The target was a tetratrico peptide repeat group 5 domain-containing protein from Actinomycetes.

Target sequence: MTTWQSRIDDVWARADEVEPSELVRLVDEAVGDAPAGPAAFERAGSFDATDRPELAEPLYREALRHRLDPEVRARAVIQLASTVRNLGRPDEAVTLLTDLLDDDAAGLGDAAVAFRALALADLGDERRGLADVLAAFAPHLPAYTRSVSAYAEELGAQGTKR

Starting binder sequence: MRRRRRSSSKSRRLFLMMRRLFSAMAAVRASSSSSSSSSSSSSDDADAIKARLSELIAEFLSEIISLILERKEE

A model of the two together, with the target as the first chain:
Amino acid sequence: MTTWQSRIDDVWARADEVEPSELVRLVDEAVGDAPAGPAAFERAGSFDATDRPELAEPLYREALRHRLDPEVRARAVIQLASTVRNLGRPDEAVTLLTDLLDDDAAGLGDAAVAFRALALADLGDERRGLADVLAAFAPHLPAYTRSVSAYAEELGAQGTKR
Amino acid sequence: MRRRRRSSSKSRRLFLMMRRLFSAMAAVRASSSSSSSSSSSSSDDADAIKARLSELIAEFLSEIISLILERKEE
């Protein structure tokens, strides 16, 4: 038996292969001796992944009341934003992700932008959301990076001028 | 019936894509914080991990773009 982190990684590697209730149980077992913050974070994810956002939200918020490594905190904020969006609160998701991006996304800025764009689309601001995603996506393209970056800038300017 | 069934399925898929992305990011960080590993393929492994991360980012963002465009059908 190695670390709780190793056990958690093993469970998530098999997540596609197990029944939802089994995934929740396996995550609960795997956290074992983990500190309370990371344990709440992983348990929240198990409900998030199994269509129980109403159970996931309070656990993400509990995790965020603990001191977390910066990357784990950023993941928790992004996943909480996705969860509250699924619960019908996209405006709150935009606020959470905007605050994270202004503070410290810990290298997860592309993911934060992507989930904020979904929330913006829910709010009718899909042009701004798409512009943001295209700007984040362009550097990963094998070709047309300059063209896609230019389109993203133009799309965002149309949204702000209107 | 206007709500949740299909939205929940898409949310699960997106969550798992996101988790895979975060795992690949962690693997890149672990690979770079290994002090000078002397395994014979460590440089090639780091390049492969980085290439895999770039693929996952592109797939994830492509899925996000698709979801945004589908909402215009609403």

All structures and outcomes here were computed, and none was confirmed by experiment.

The first candidate put tyrosine in place of the binder's Phe22 and arginine in place of its Met25. Both old residues had touched target Leu108, with Phe22 also reaching Arg75, Ile78 and Ala111. The pair was predicted to improve binding and became the baseline. Tyr22 kept Arg75 and Leu108, while Arg25 kept Leu108 and added a possibly helpful hydrogen bond to the target's Gly107 backbone.

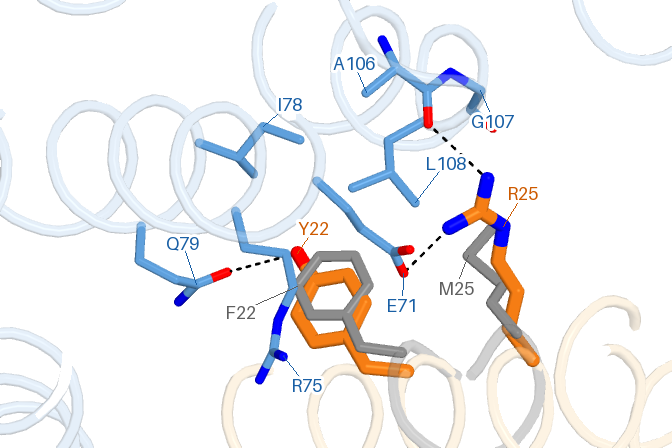
Phe22 to tyrosine and Met25 to arginine near target Arg75, Gly107 and Leu108, with old side chains gray, new ones orange and target residues blue. Each close-up shows one of several predicted models, with close polar atoms joined by dashes; the description keeps to bonds found in a majority of the models.

Next came methionine in place of Leu14, phenylalanine in place of Ile68 and histidine in place of Lys72. On the target, Leu14 had touched Phe115, Ile68 had met Ala117, Ala121 and Leu130, and Lys72 had reached Glu126. This was a poorer predicted binder. Met14 kept its partner and Phe68 spread further, but His72 lost contact and binder Ile65 left Leu130, perhaps displaced by the ring.

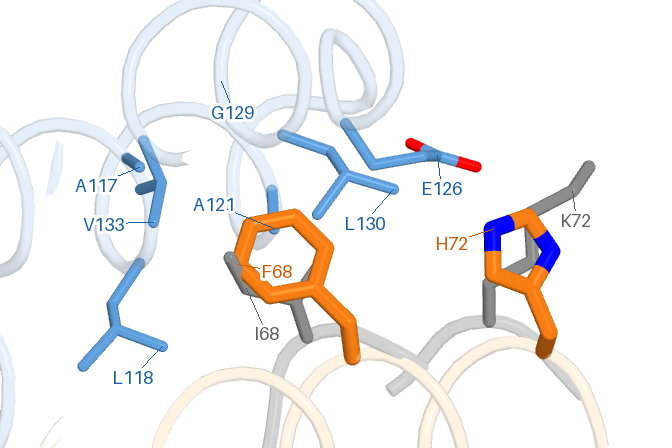
Ile68 to phenylalanine and Lys72 to histidine, beside target Ala117, Glu126 and Leu130.

The third candidate had phenylalanine in place of Arg19, aspartate in place of Arg20 and alanine in place of Glu59. Only Arg19 had held steady contacts, lying against target Trp12 and pairing with Glu42 despite nearby Arg75. The predicted loss was large. Phe19 kept Trp12 but could not form the salt bridge, a likely cause.

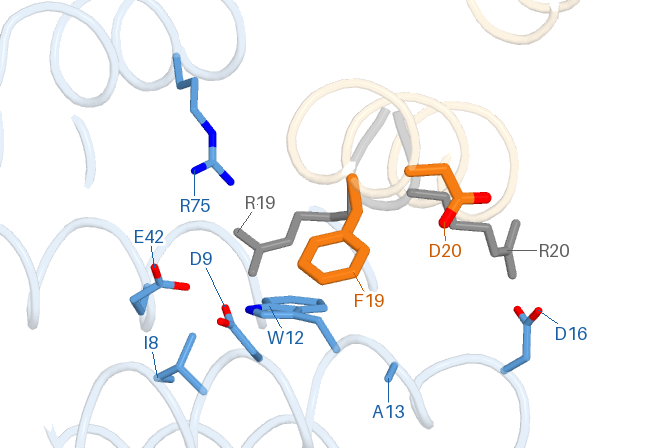
Arg19 to phenylalanine and Arg20 to aspartate, near target Trp12, Asp16 and Glu42.

Tyrosine in place of Leu16 came with aspartate in place of Arg19 and leucine in place of Arg25. The old residues had together engaged target Trp12, Ala15, Glu42, Gly107 and Leu108. This candidate came out far behind in the prediction. Its placement was too uncertain to assign contacts, though Asp19 could plausibly have repelled Glu42.

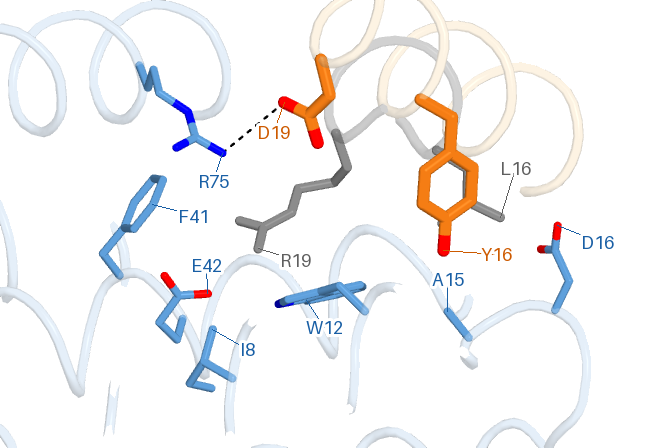
Arg19 to aspartate and Leu16 to tyrosine, with target Trp12, Ala15 and Glu42.

Another candidate put tryptophan in place of both Arg12 and Leu16, and lysine in place of Arg19. Arg12 had hydrogen-bonded to the target's Ala15 backbone, while the others had covered Trp12, Ala15 and Glu42. The set was computed to be unfavorable. Both tryptophans found contacts, but the backbone bond disappeared and Lys19 missed Glu42, suggesting that positive charge alone could not replace arginine's reach.

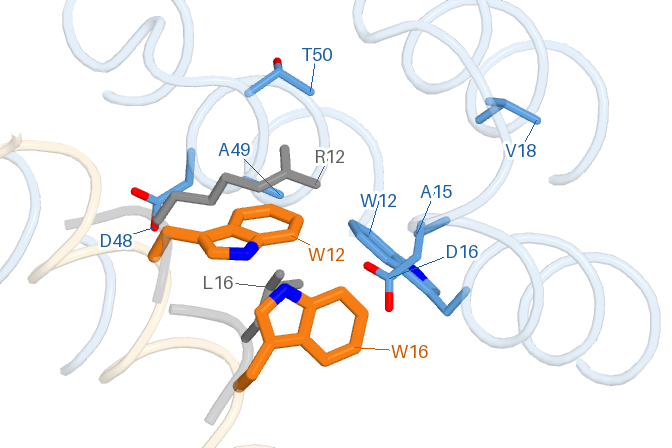
Binder Arg12 and Leu16 to tryptophan, near target Trp12, Ala15 and Ala49.

Phenylalanine in place of Arg20, histidine in place of Arg29 and methionine in place of Leu67 followed. Arg20 had lacked a steady partner, Arg29 had paired with target Glu71, and Leu67 had touched target Leu118. A much poorer predicted binder resulted. Met67 kept Leu118 and the other two touched nothing consistently, making the lost Glu71 salt bridge the leading suspect.

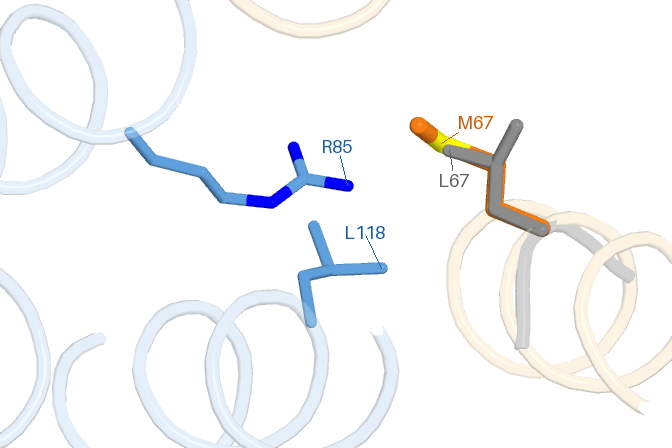
Leu67 to methionine, with target Arg85 and Leu118.

The seventh candidate carried glutamate in place of Arg3, alanine in place of Arg25 and aspartate in place of Glu59. Of these, only Arg25 had steadily engaged the target, at Gly107 and Leu108. The mutations were predicted to impair binding. Ala25 reached neither partner, probably because a methyl group was too short and could donate no hydrogen bond.

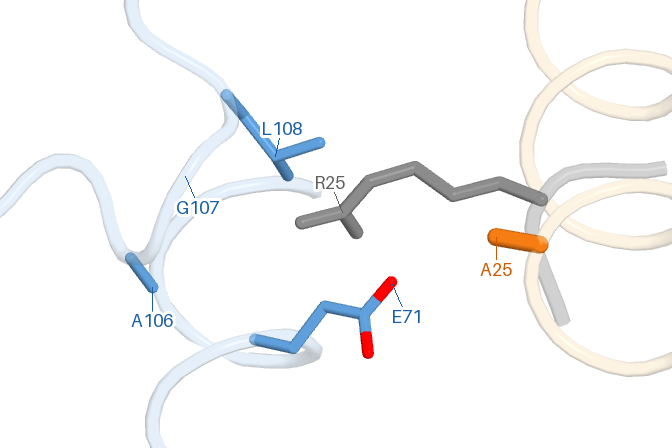
Arg25 to alanine, beside target Gly107 and Leu108.

Lysine in place of Glu59, which had no regular partner, accompanied glycine in place of Ile65, which had rested on target Leu130 and Leu155. This came out behind in the prediction. Neither new residue held a contact. Glycine removed hydrophobic packing and may also have weakened the binder's second helix.

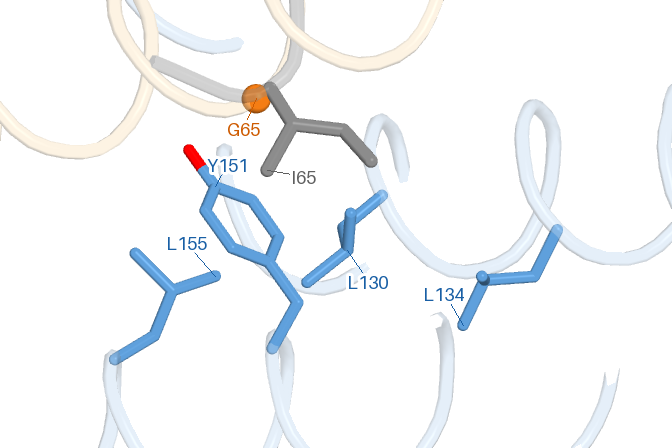
Ile65 to glycine, near target Leu130 and Leu155.

Along that helix came threonine in place of Ile57, leucine in place of Phe60 and valine in place of Ile64. On the target, Ile57 had touched Phe137, Phe60 had met Ala114 and Phe115, and Ile64 had met Ala114 and Leu118. The candidate was a better predicted binder and became the baseline. Thr57 moved to target Asp110 and His140, Leu60 touched Ala111 and Ala114, and Val64 kept its partners. Binder Ser54 gained a hydrogen bond to His140, so the smaller side chains may together have let the helix settle better.

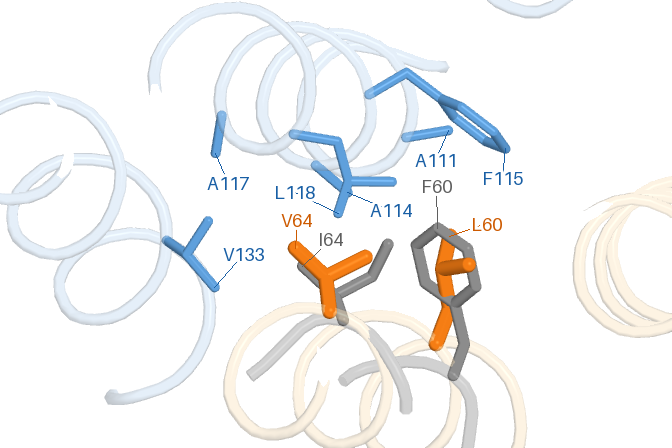
Phe60 to leucine and Ile64 to valine, against target Ala111, Ala114 and Leu118.

The tenth candidate put serine in place of Met1, valine in place of Leu21 and methionine in place of Lys72. Leu21 had only grazed target Leu108, and the others had no steady contacts in this baseline. The result was a predicted gain, and all three mutations were carried forward. Only Met72 engaged the target, lying along Glu126 and Arg127. Packing against their aliphatic portions may have outweighed contacts lost elsewhere.

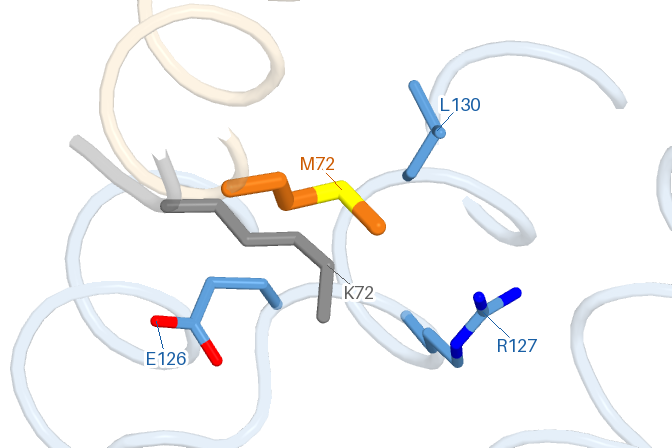
Lys72 to methionine, beside target Glu126 and Arg127.

Arginine in place of Ser11 was then paired with lysine in place of Arg71. Ser11 had hydrogen-bonded to target Asn86, while Arg71 had held the target's Ala121 backbone and Asp122. Predicted binding stayed about level, so the baseline stood. Arg11 traded its hydrogen bond for a salt bridge with target Asp51, and Lys71 kept the Asp122 bridge without the backbone bond. These changes may have cancelled out.

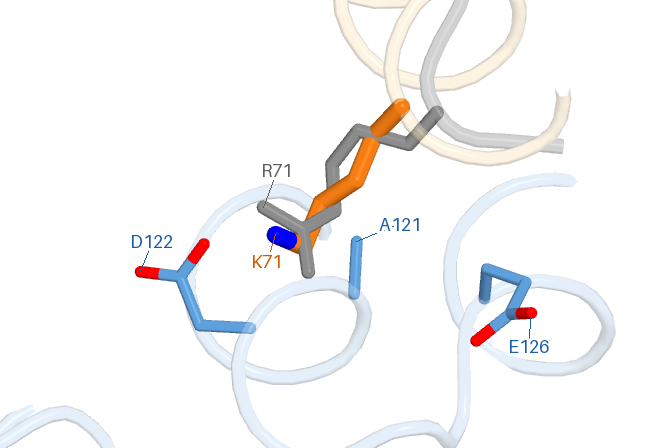
Arg71 to lysine, near target Ala121 and Asp122.

The next candidate had arginine in place of Phe15, glutamate in place of Ala51 and isoleucine in place of Leu67. Phe15 had nestled among target Trp12, Gly45, Asp48, Ala49 and Gln79, Leu67 had touched Leu118, and Ala51 had no partner. The set was computed to be roughly neutral and was not kept. Ile67 retained Leu118, but Arg15 held only Asp48. The contacts did not explain why this cost so little.

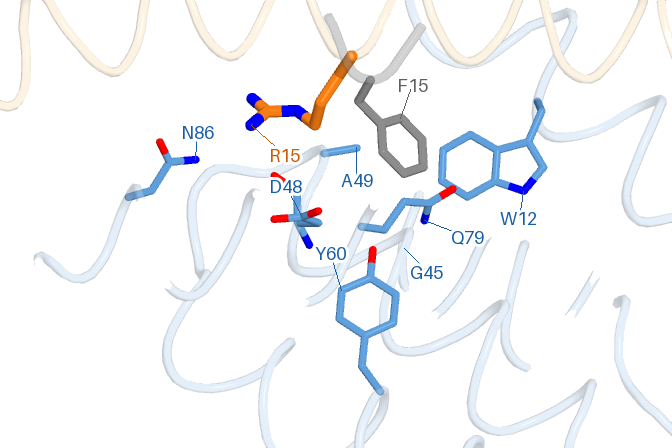
Phe15 to arginine, among target Trp12, Asp48 and Gln79.

Histidine in place of Ser54 came with phenylalanine in place of Leu60, whose respective target partners had been His140 and Ala111. The candidate drew level in the prediction and was set aside. His54 preserved the hydrogen bond, and Phe60 added target Ala114 and Phe115 while other contacts slipped. This cast doubt on Leu60 alone explaining the ninth candidate's gain.

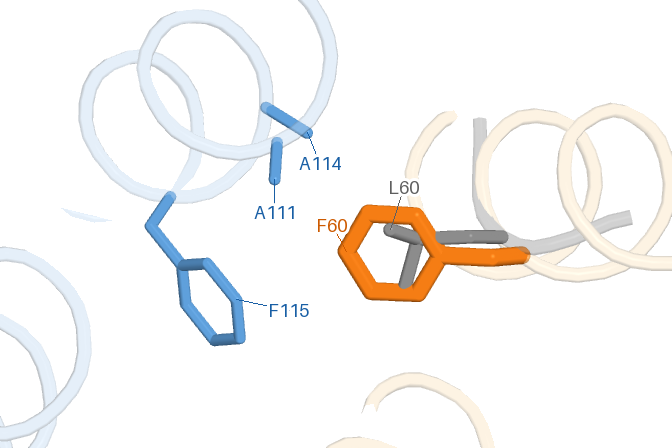
Leu60 to phenylalanine, against target Ala111, Ala114 and Phe115.

Arginine in place of Ser11 and lysine in place of Arg71 returned, now with alanine in place of Ser33. The first two positions had engaged target Asn86, Ala121 and Asp122, while Ser33 had no steady contact. Neither a predicted gain nor a loss emerged, and the baseline stayed. Arg11 again paired with target Asp51, possibly compensating for Lys71, which this time only touched Ala121.

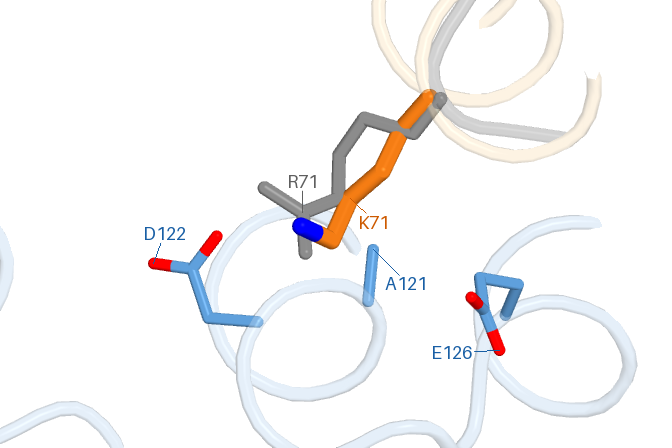
Arg71 to lysine, with target Ala121, Asp122 and Glu126.

The fifteenth candidate combined glutamate in place of Ala51, asparagine in place of Ser54 and isoleucine in place of Leu67. Ala51 had been free, Ser54 had bonded to target His140, and Leu67 had leaned on target Leu118. Predicted binding hardly moved, and nothing was adopted. Asn54 and Ile67 preserved those interactions, suggesting that both sites accepted similar chemistry in different shapes.

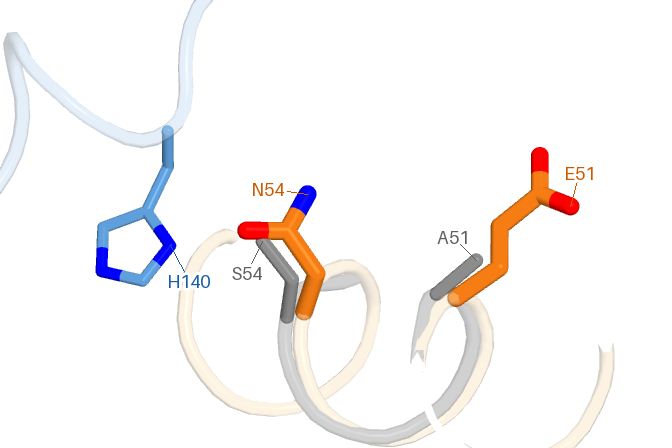
Ser54 to asparagine and Ala51 to glutamate, with target His140.

Then came phenylalanine in place of Arg19, valine in place of Leu61 and leucine in place of Ile68. On the target, Arg19 had engaged Trp12 and Glu42, Leu61 had spanned Asp110, Val133, Ala136 and Phe137, and Ile68 had met Ala117, Ala121, Glu126 and Leu130. The combination was computed to be strongly unfavorable. Phe19 lost the salt bridge, Val61 kept only Phe137, and Leu68 gave up Ala121 and Glu126. Any of these could have contributed.

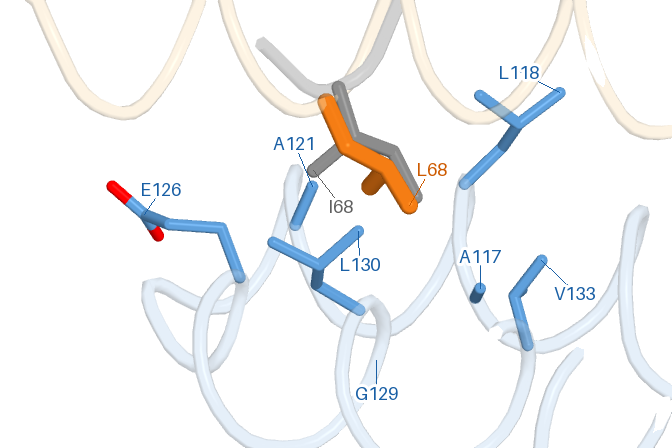
Ile68 to leucine, among target Ala117, Ala121 and Leu130.

Isoleucine in place of Leu67 and lysine in place of Arg71 were also tried as a pair, at positions that had contacted target Leu118, Ala121 and Asp122. This was a comparable predicted binder, and the baseline remained. The packing survived, but Lys71 made neither the backbone bond nor the salt bridge, so those polar contacts seemed to add little.

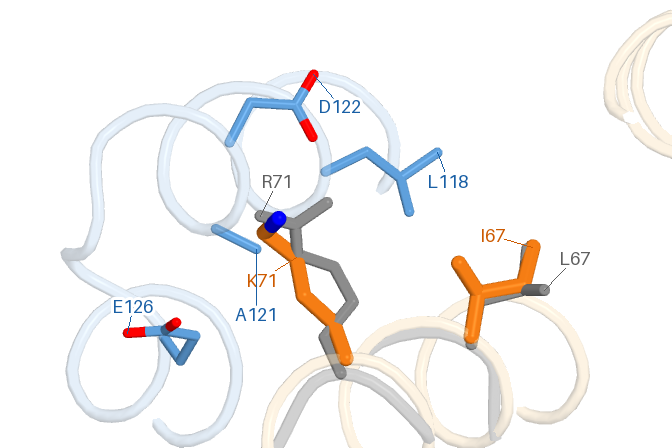
Arg71 to lysine and Leu67 to isoleucine, beside target Leu118, Ala121 and Asp122.

Valine in place of Leu61 reappeared with leucine in place of Val64. Leu61 had filled the patch between target Asp110 and Phe137, and Val64 had touched Ala114, Leu118 and Val133. The pair was predicted to impair binding severely. Val61 again reached only Phe137, Leu64 touched Ala114 and Phe115, and binder Ser54 lost its bond to His140. Shortening one side chain while lengthening its neighbor may have unseated the helix.

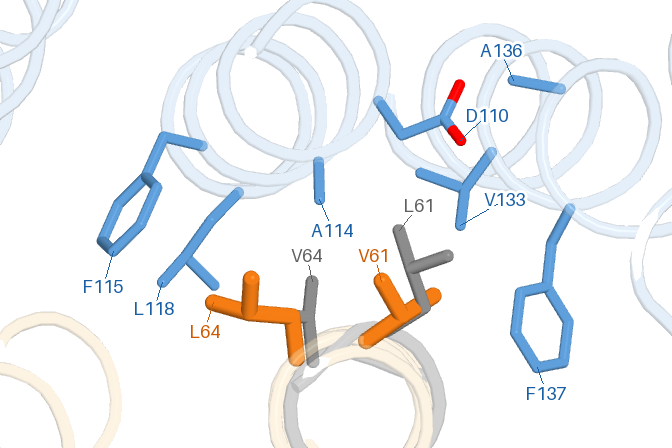
Leu61 to valine and Val64 to leucine, near target Ala114, Val133 and Phe137.

Lysine in place of Leu16 joined methionine in place of Val64 and valine in place of Ile65. On the target, Leu16 had covered Trp12 and Ala15, Val64 had met Ala114, Leu118 and Val133, and Ile65 had touched Leu130, Val133, Leu134 and Phe137. A predicted loss followed. Lys16 swapped its packing for a salt bridge with target Asp16, Met64 added Phe115, and Val65 lost Leu134 and Phe137. The new contacts apparently did not repay the lost hydrophobic ones.

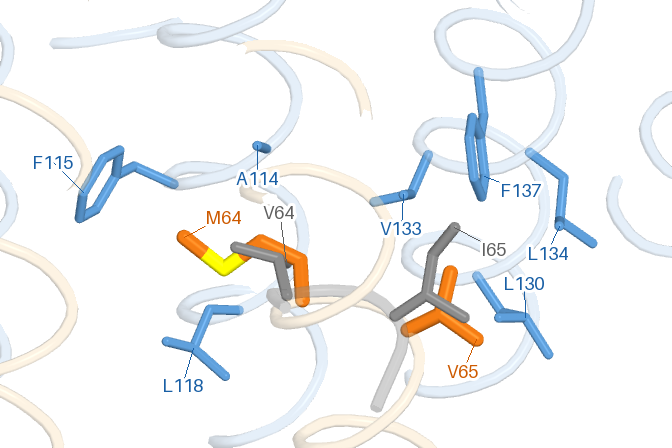
Val64 to methionine and Ile65 to valine, near target Phe115, Leu134 and Phe137.

The best design overall was the tenth candidate, which included the mutations of the first and ninth and was a far better predicted binder than the start.

Final binder sequence: SRRRRRSSSKSRRLFLMMRRVYSARAAVRASSSSSSSSSSSSSDDADAIKARLSELTAELLSEVISLILERMEE

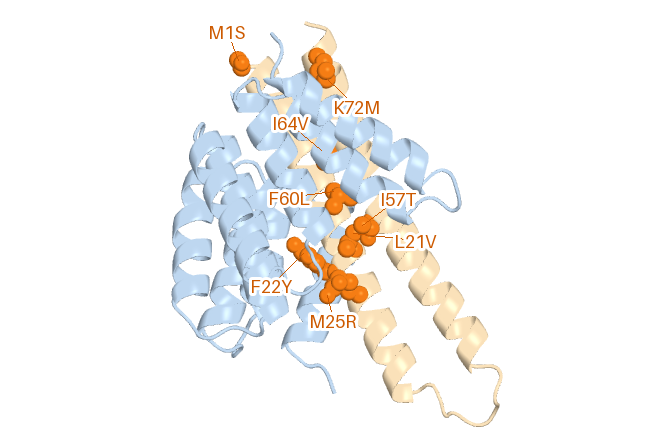
The final complex, with the target pale blue, the binder pale orange and side chains that differ from the start as orange spheres.

Since mutations always came in groups, preferences at single positions remained inferences. On the binder's first helix, the predictions favored arginine at 19 for target Trp12 and Glu42, at 25 for the loop around Gly107, and at 29 for Glu71. They also favored keeping leucine at 16 against Trp12, and accommodated tyrosine at 22 beside Leu108.

On the second helix, they favored aliphatic side chains fitted to the target's hydrophobic surface: leucine at 61, compact valine at 64, and isoleucine at 65 and 68. Threonine at 57, a hydrogen-bonding residue at 54 facing target His140, and methionine at 72 flanked that core. Binder positions 11, 15, 60, 67 and 71 appeared more tolerant. The changes to avoid, by these predictions, were replacing the arginines at 19, 25 or 29, shortening 61 or 65, and adding bulk at 64 or 68.